# A nanobody at the acidic face of a halobacterial transcriptional regulator

The surface covered by the nanobody lay across strands and loops of its target, a transcriptional regulator from Halobacteria, and reached the edge of a helix. Small and branched hydrophobic side chains sat there among glutamates and an aspartate.

Target sequence, possibly a single domain of the protein: MDDELGDIRYIINSKYREYVILDLSEGISYPTKIKDNHDARLPNISRALTELQERDVVEVVADEHPGKLYALTDYGETLVERMYEEELF

Starting nanobody: QVQLQESGGGLVQPGGSLRLSCAASGTTDNLKYLGWYRQAPGKERELVASITRRGGAAYAESVEGRFTISRDNVKNTLYLQMNSLKPEDTAMYYCRDFRSDSWGQGTQVTVSS

This is the structural model for those sequences.
Amino acid sequence: MDDELGDIRYIINSKYREYVILDLSEGISYPTKIKDNHDARLPNISRALTELQERDVVEVVADEHPGKLYALTDYGETLVERMYEEELF
Amino acid sequence: QVQLQESGGGLVQPGGSLRLSCAASGTTDNLKYLGWYRQAPGKERELVASITRRGGAAYAESVEGRFTISRDNVKNTLYLQMNSLKPEDTAMYYCRDFRSDSWGQGTQVTVSS
């Protein structure tokens, strides 16, 4: 009944949400960088960012050139820590 | 509520090194994401490097492999080790706390032969 497990399943059930989480676990990033790192399409990365933001997993930390910068929230960091412990990457 | 102060800038020759420091004071219990920006005359300020509380670091492509960001969470100090400096790295360098949107006053780095 742990919202963390539900959100972890939400992440791993989409390769695009996984891409976002993998990149943001290394630091602040932005949609174009994430799509280029994973050879993905920008709309899919942007939608994944929106979905994760709605669950308080990621947040916008600045809106500047080259666009919106994203990072994991405290909650997002907790999820990633647990995903490492359970080897779900 | 967070005050940031940069230091360590100066004049160096191409190929030289500098280490920048940024001391944080005030309400420092929420320093989650920190970064270094730079601004050259006539250019927009650009993100150079960023670091998470866990130490995860990201770099602009122009400095990757030459610059290293690090932080000391006990001293609340952010560092930027800059190696293999080029004239193109000449800029005012600023540290930023993303959560509070606080900026330092900057430290000048000048790379010229």

All structures and binding outcomes were computed, and none was tested by experiment. Numbering runs sequentially along each chain and follows no antibody scheme.

In the starting model, the nanobody's Tyr33, Ser50 and Phe98 lay against target Ile28, while its Lys32, Arg53 and Arg96 formed salt bridges with acidic residues. Each mutant was built from and compared with the template, meaning the best design up to that point.

## The CDR2 edge

With p.Ser50Arg, computed binding went down sharply. The small CDR2 serine had rested against target Ile28, and with arginine the nanobody could not be placed reliably. A long, charged side chain was probably hard to accommodate beside this hydrophobic residue.

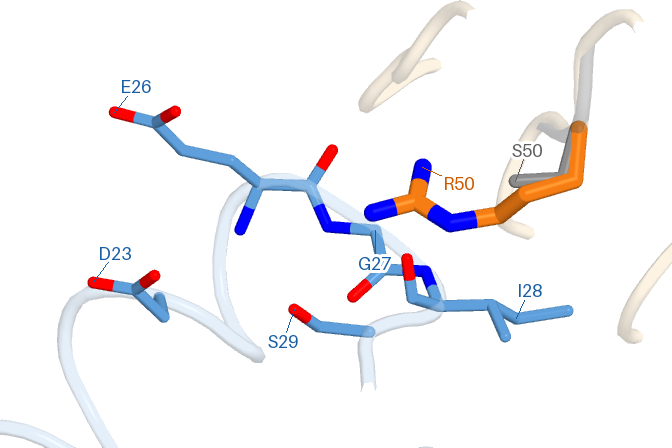
p.Ser50Arg overlaid on the template's pose near target Glu26, Gly27 and Ile28, with the old side chain gray, the new one orange and target residues blue. Each close-up shows one of several predicted models, with close polar atoms joined by dashes; a bond that most other predictions lack is treated as absent in the text.

The p.Gly56Lys mutant outperformed the template in silico and replaced it. Glycine had only grazed target Glu26 and Gly27, whereas lysine lay against Glu26. The added contact, with a positive charge suited to acidic surroundings, apparently outweighed the loss of a backbone hydrogen bond between nanobody Ala57 and Glu26.

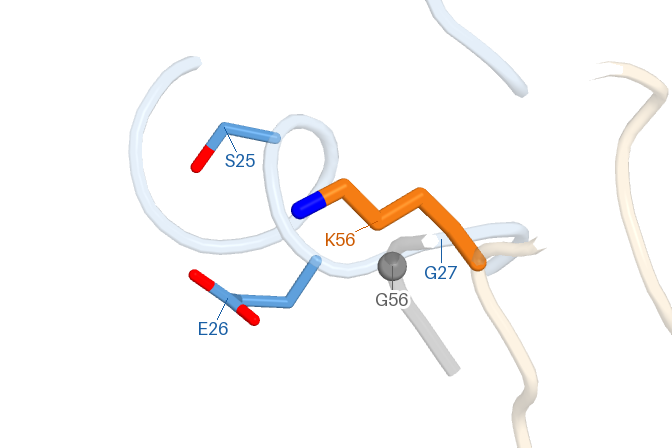
p.Gly56Lys beside target Ser25, Glu26 and Gly27.

Computed binding went down for p.Thr28Val/p.Lys56Gly/p.Ala58Ser. Nanobody position 28, in CDR1, made no lasting contact with either side chain. Ser58 gained hydrogen bonds to target Lys33 and the Ile28 backbone, but position 56 gave up its packing against Glu26. The preceding mutant made that reversion a plausible cause, although the other mutations may have contributed.

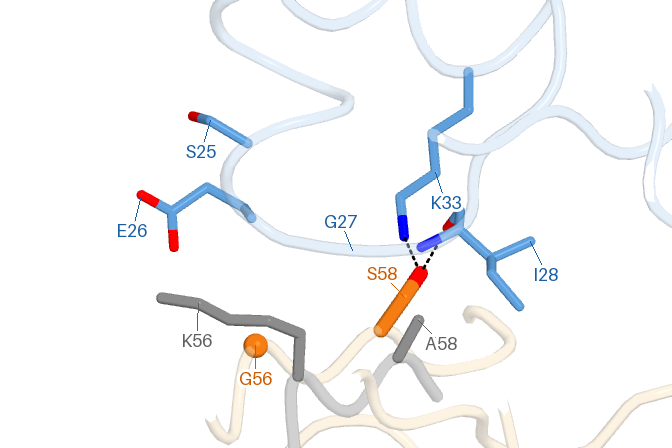
p.Lys56Gly and p.Ala58Ser with target Glu26, Gly27, Ile28 and Lys33.

Next came p.Thr52Ser, which underperformed in silico. Removing the methyl group ended a faint contact with target Ile28. In CDR1, Lys32 and Tyr33 also traded their interactions with target Glu59 for ones with Glu77, and this rearrangement may have mattered more than the methyl itself.

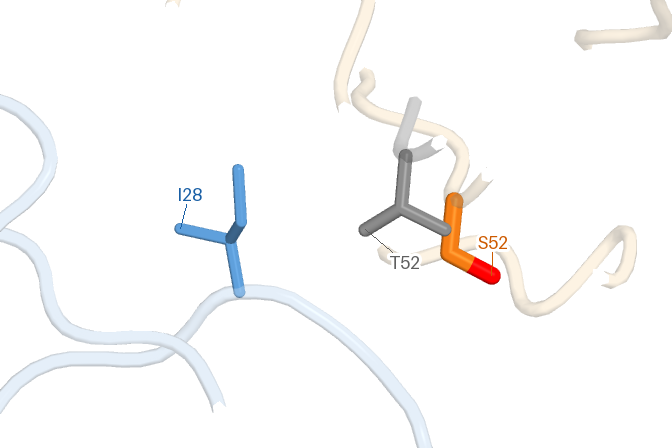
p.Thr52Ser near target Ile28.

For p.Ala57Leu, computed binding went down. Like alanine, leucine merely brushed target Glu26, and the neighbouring Lys56 lost its packing against that residue. In this pose the larger side chain seemed to disturb a contact without supplying another.

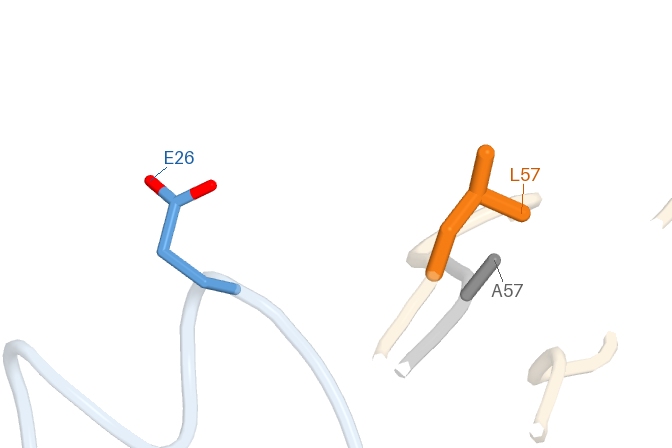
p.Ala57Leu near target Glu26.

The p.Tyr59Lys mutant also underperformed the template in silico. The CDR2 tyrosine had been in marginal contact with target Lys33, and the new lysine found no stable partner, while nanobody Tyr33 stopped packing against target Glu59. A positive charge near a target lysine may have been unfavorable even on a largely acidic protein.

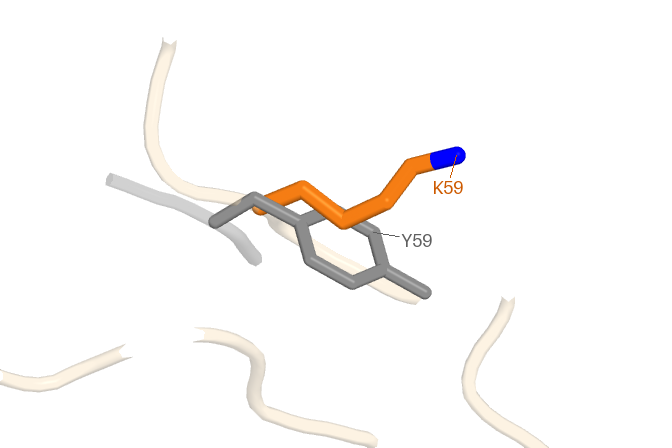
p.Tyr59Lys, with no target residue close enough to be drawn.

## CDR1 over the strands

Computed binding went down steeply with p.Tyr33Gly. The tyrosine had covered target Ile28, Glu59, Val61 and Ala71, and had hydrogen-bonded to Glu59 and the Leu72 backbone. Without a side chain there, no dependable binding pose emerged, suggesting that this central space needed filling.

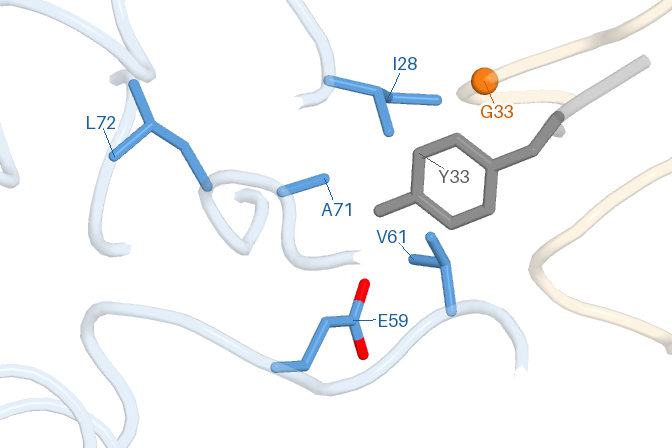
p.Tyr33Gly with target Ile28, Glu59, Val61, Ala71 and Leu72.

At the same position, p.Tyr33Glu left computed binding about level, and the template kept its tyrosine. Glutamate retained the packing against target Ile28 and Ala71, and nanobody Thr52 gained contact with Gly27. However, the tyrosine's hydrogen bonds disappeared and the new carboxylate lay close to target Glu59 and Glu77. The retained packing may have compensated, but the contacts did not fully explain this tolerance.

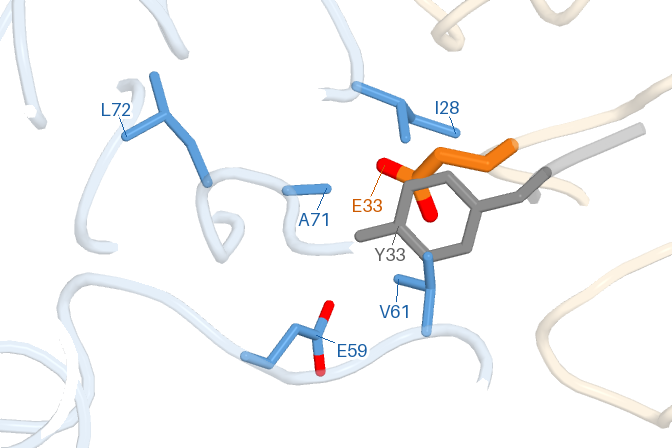
p.Tyr33Glu with target Ile28, Glu59, Val61, Ala71 and Leu72.

## CDR2 around target Ile28

The combination p.Ser50Ile/p.Ala57Leu/p.Ala58Phe outperformed the template in silico and was carried forward. The pose shifted, and Ile50 now reached target Val61 as well as Ile28. Leu57 formed a backbone-to-backbone hydrogen bond with Ile28. Phe58 settled against Ile28, Tyr30, Pro66 and Leu69, where alanine had made only glancing contact with Ile28 and Lys33.

Elsewhere, nanobody Thr52 met target Ile28, and Lys56 gained contact with Gly27 and a hydrogen bond to the Ser25 backbone. Tyr33 let go of Ile28 and the Leu72 backbone, and Arg54 lost its salt bridge to Glu77. Greater hydrophobic burial probably outweighed these losses, although this mutant alone could not divide the credit among its mutations.

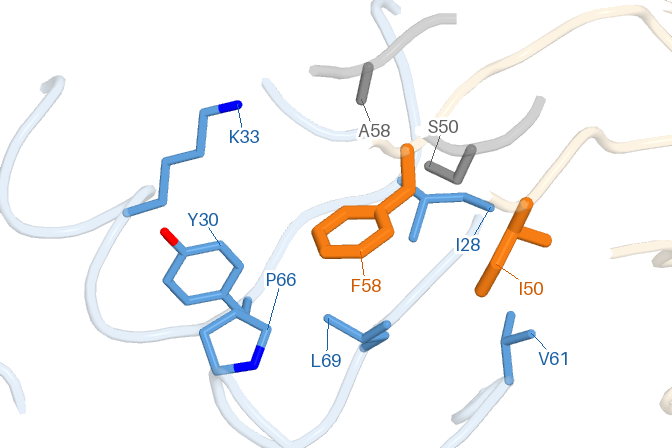
p.Ser50Ile and p.Ala58Phe with target Ile28, Tyr30, Val61, Pro66 and Leu69.

On the new template, p.Phe58Ile sent computed binding down. Isoleucine kept contact with target Ile28 and Tyr30 but fell short of Pro66 and Leu69, and a salt bridge gained between nanobody Arg96 and target Glu64 did not compensate. Hydrophobicity alone therefore seemed insufficient without the reach of the ring.

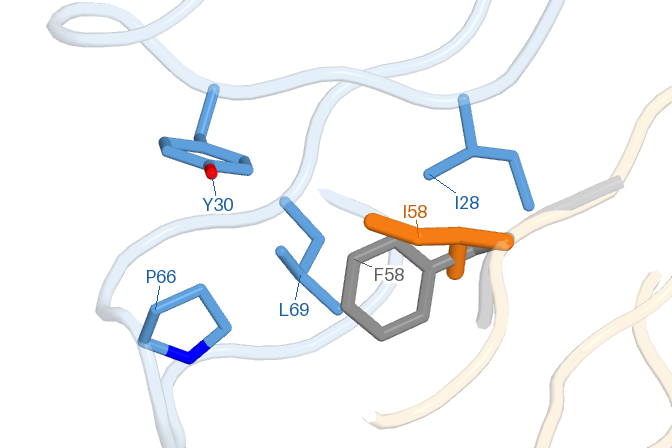
p.Phe58Ile with target Ile28, Tyr30, Pro66 and Leu69.

When p.Thr52Ser was tried again, computed binding went up, and the mutant became the template. Serine gave up the threonine's packing against target Ile28, but nanobody Tyr33 regained contact with that residue and Arg54 formed a salt bridge with Asp74. The smaller side chain may have let its neighbours seat better in the shifted pose. The same mutation had been unfavorable before the shift, so its effect depended on its surroundings.

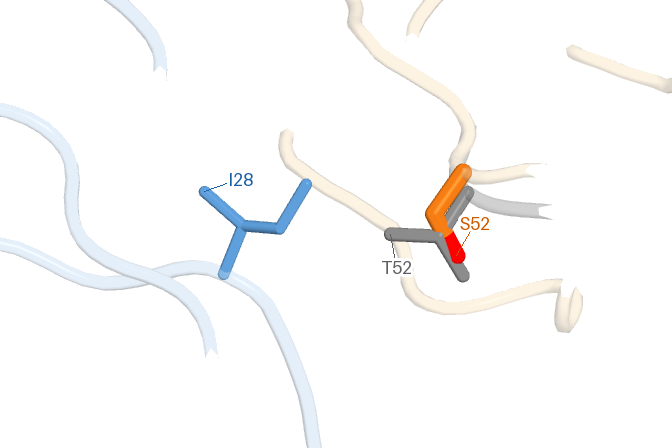
p.Thr52Ser near target Ile28.

## The strand face and its acidic rim

The p.Tyr33Trp mutant underperformed by a wide margin in silico. Tryptophan still lay against target Glu59, Val61 and Ala71, but lacked the tyrosine's contact with Ile28 and its hydrogen bond to Glu59. Nanobody Arg54 also parted from Asp74, and Phe58 from Pro66. The bulkier ring system probably disturbed the fit well beyond its own site.

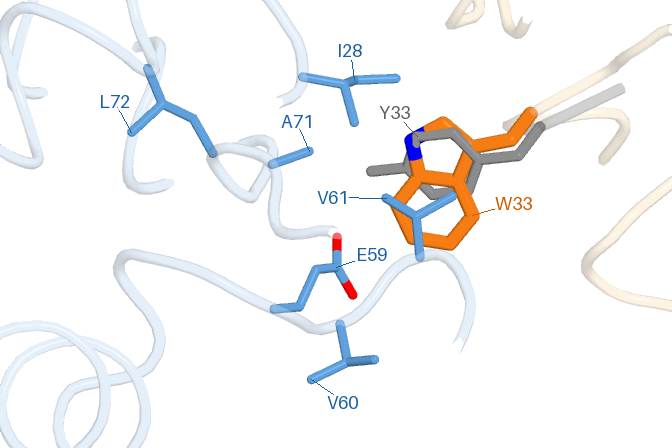
p.Tyr33Trp with target Ile28, Glu59, Val61 and Ala71.

With p.Arg54Lys/p.Arg96His/p.Phe98Trp, computed binding went down markedly. Lys54 formed a salt bridge with target Glu77 in place of the arginine's bridge to Asp74. In CDR3, His96 lost the arginine's slight contact with Glu64. Trp98 lay against Glu59 and Val61 and hydrogen-bonded to the Val60 backbone, whereas phenylalanine had covered Val61 and Ala62.

Nanobody Tyr33 and Ile50 both came away from target Ile28, and framework Tyr37 lost its hydrogen bond to Glu64. These individually conservative mutations thus appeared to loosen the centre of the interface, but none could be singled out.

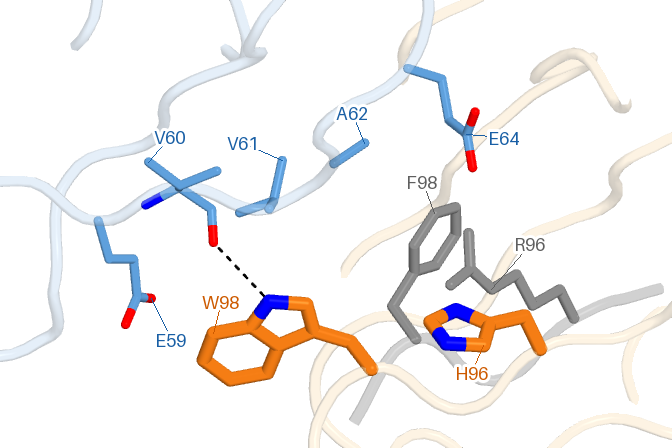
p.Arg96His and p.Phe98Trp with target Glu59, Val60, Val61, Ala62 and Glu64.

Another combination, p.Tyr33Glu/p.Lys56Asn/p.Arg99Lys, heavily underperformed in silico. Glu33 kept contact with target Val61 but lost Ile28 and Ala71, and faced the like charge of Glu59. Asn56 stayed against Gly27 without the lysine's salt bridge to Glu77 or its hydrogen bond to Ser25. Lys99 did not preserve the arginine's bridge to Glu59.

The links from nanobody Ile50 to Val61, Arg54 to Asp74 and Leu57 to the Ile28 backbone also vanished. Adding a negative charge while removing a positive one probably suited this acidic face poorly, though glutamate alone had been tolerated in the earlier pose.

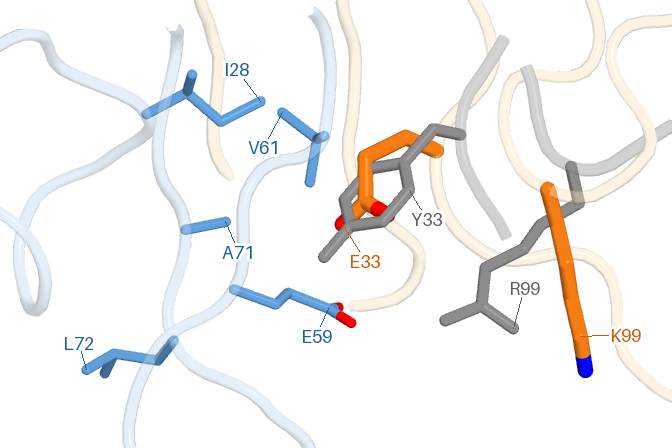
p.Tyr33Glu and p.Arg99Lys with target Ile28, Glu59, Val61 and Ala71.

On its own, p.Arg99Lys left computed binding essentially unchanged, and the template retained arginine. The salt bridge from this CDR3 position to target Glu59 was again lost, so it appeared dispensable. The preceding decline therefore more likely arose from position 33, position 56 or the combination.

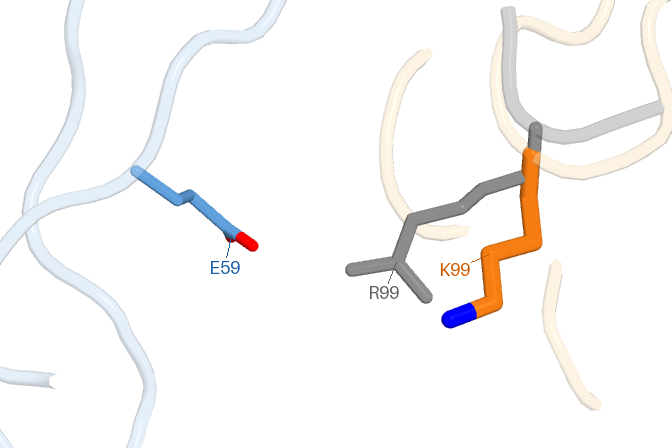
p.Arg99Lys near target Glu59.

## The hydrophobic patch from Ile28 to Pro66

Computed binding went far down with p.Phe58Asp. Aspartate stayed against target Ile28 and gained a salt bridge to Lys33, but abandoned Tyr30, Pro66 and Leu69, while nanobody Ile50 lost contact with Val61. The charge pair was evidently a poor exchange for nonpolar coverage, in keeping with the milder decline seen for isoleucine.

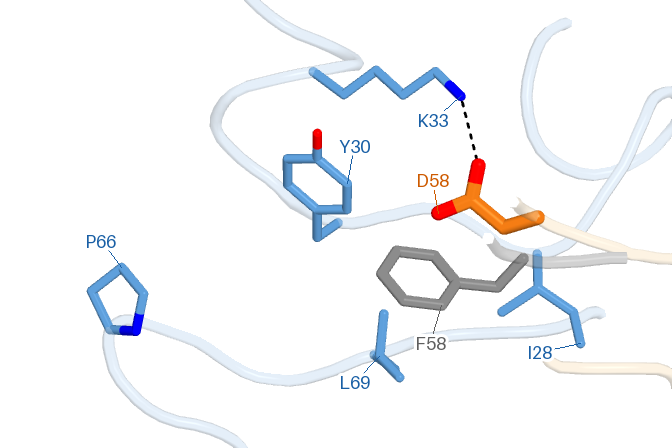
p.Phe58Asp with target Ile28, Tyr30, Lys33, Pro66 and Leu69.

The CDR3 mutant p.Phe98Asn underperformed in silico. Phenylalanine had rested against target Val61 and Ala62, which the smaller, polar asparagine only skimmed, and nanobody Phe58 slipped away from Pro66. The ring probably both covered the strand and helped to steady the pose.

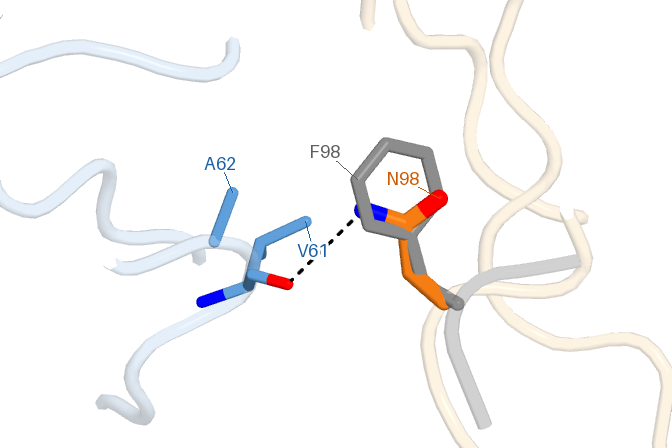
p.Phe98Asn near target Val61 and Ala62.

The reversion p.Ile50Ser drove computed binding down sharply. Isoleucine had spanned target Ile28 and Val61, and with serine the model gave no trustworthy arrangement of the complex. Serine had been adequate in the starting design, so the remodelled CDR2 seemed to have become dependent on the larger hydrophobic side chain.

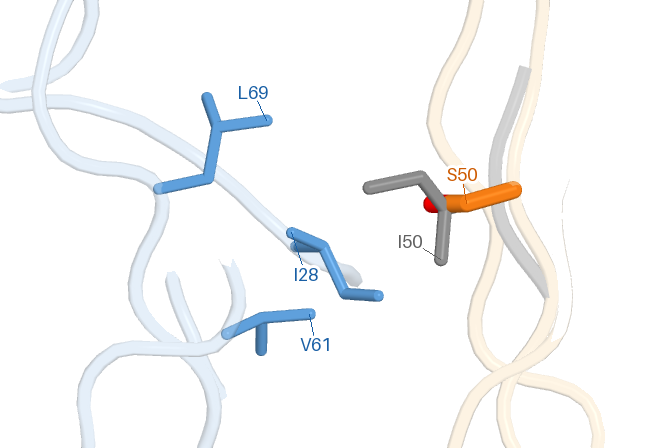
p.Ile50Ser overlaid on the template's pose with target Ile28, Val61 and Leu69.

## The interface as a whole

The best design carried p.Ser50Ile/p.Thr52Ser/p.Gly56Lys/p.Ala57Leu/p.Ala58Phe, all in CDR2. It far outperformed the starting nanobody in silico, and its interface was predicted with confidence.

Final nanobody: QVQLQESGGGLVQPGGSLRLSCAASGTTDNLKYLGWYRQAPGKERELVAIISRRGKLFYAESVEGRFTISRDNVKNTLYLQMNSLKPEDTAMYYCRDFRSDSWGQGTQVTVSS

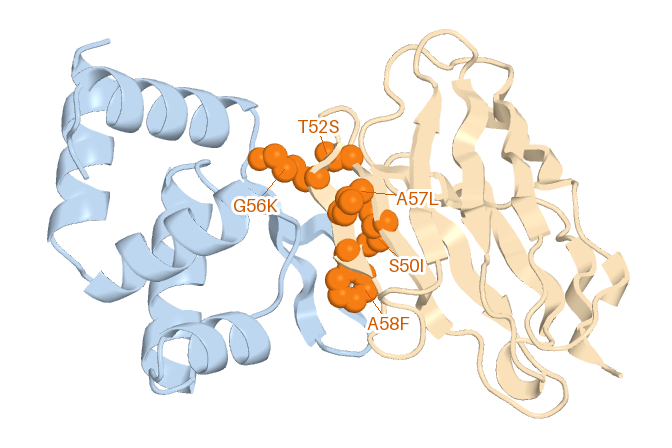
The final complex, with the target pale blue, the nanobody pale orange and the side chains that differ from the start as orange spheres.

The predictions favored a closely fitted hydrophobic centre around target Ile28 and Val61. On the nanobody, this called for a branched nonpolar residue at position 50, a phenylalanine at 58 reaching Tyr30, Pro66 and Leu69, and another at 98 over Val61 and Ala62. Position 33 was best kept as tyrosine, which combined packing with a hydrogen bond to Glu59, although glutamate matched it in the earlier pose. Serine at 52 and leucine at 57 were favored only in company with Ile50 and Phe58.

Around that centre, the preferred design placed Lys56 by target Ser25, Gly27 and Glu77, Arg54 by Asp74, and framework Tyr37 against Glu64. Of these, only position 56 was varied alone. Salt bridges were not valuable in themselves, since the one from Arg99 could be lost with no clear predicted cost and the one from Asp58 could not replace a ring.

The predictions argued against arginine at nanobody position 50 or serine there once CDR2 was remodelled, glycine or tryptophan at 33, lysine at 59, and smaller or polar replacements for the phenylalanines at 58 and 98.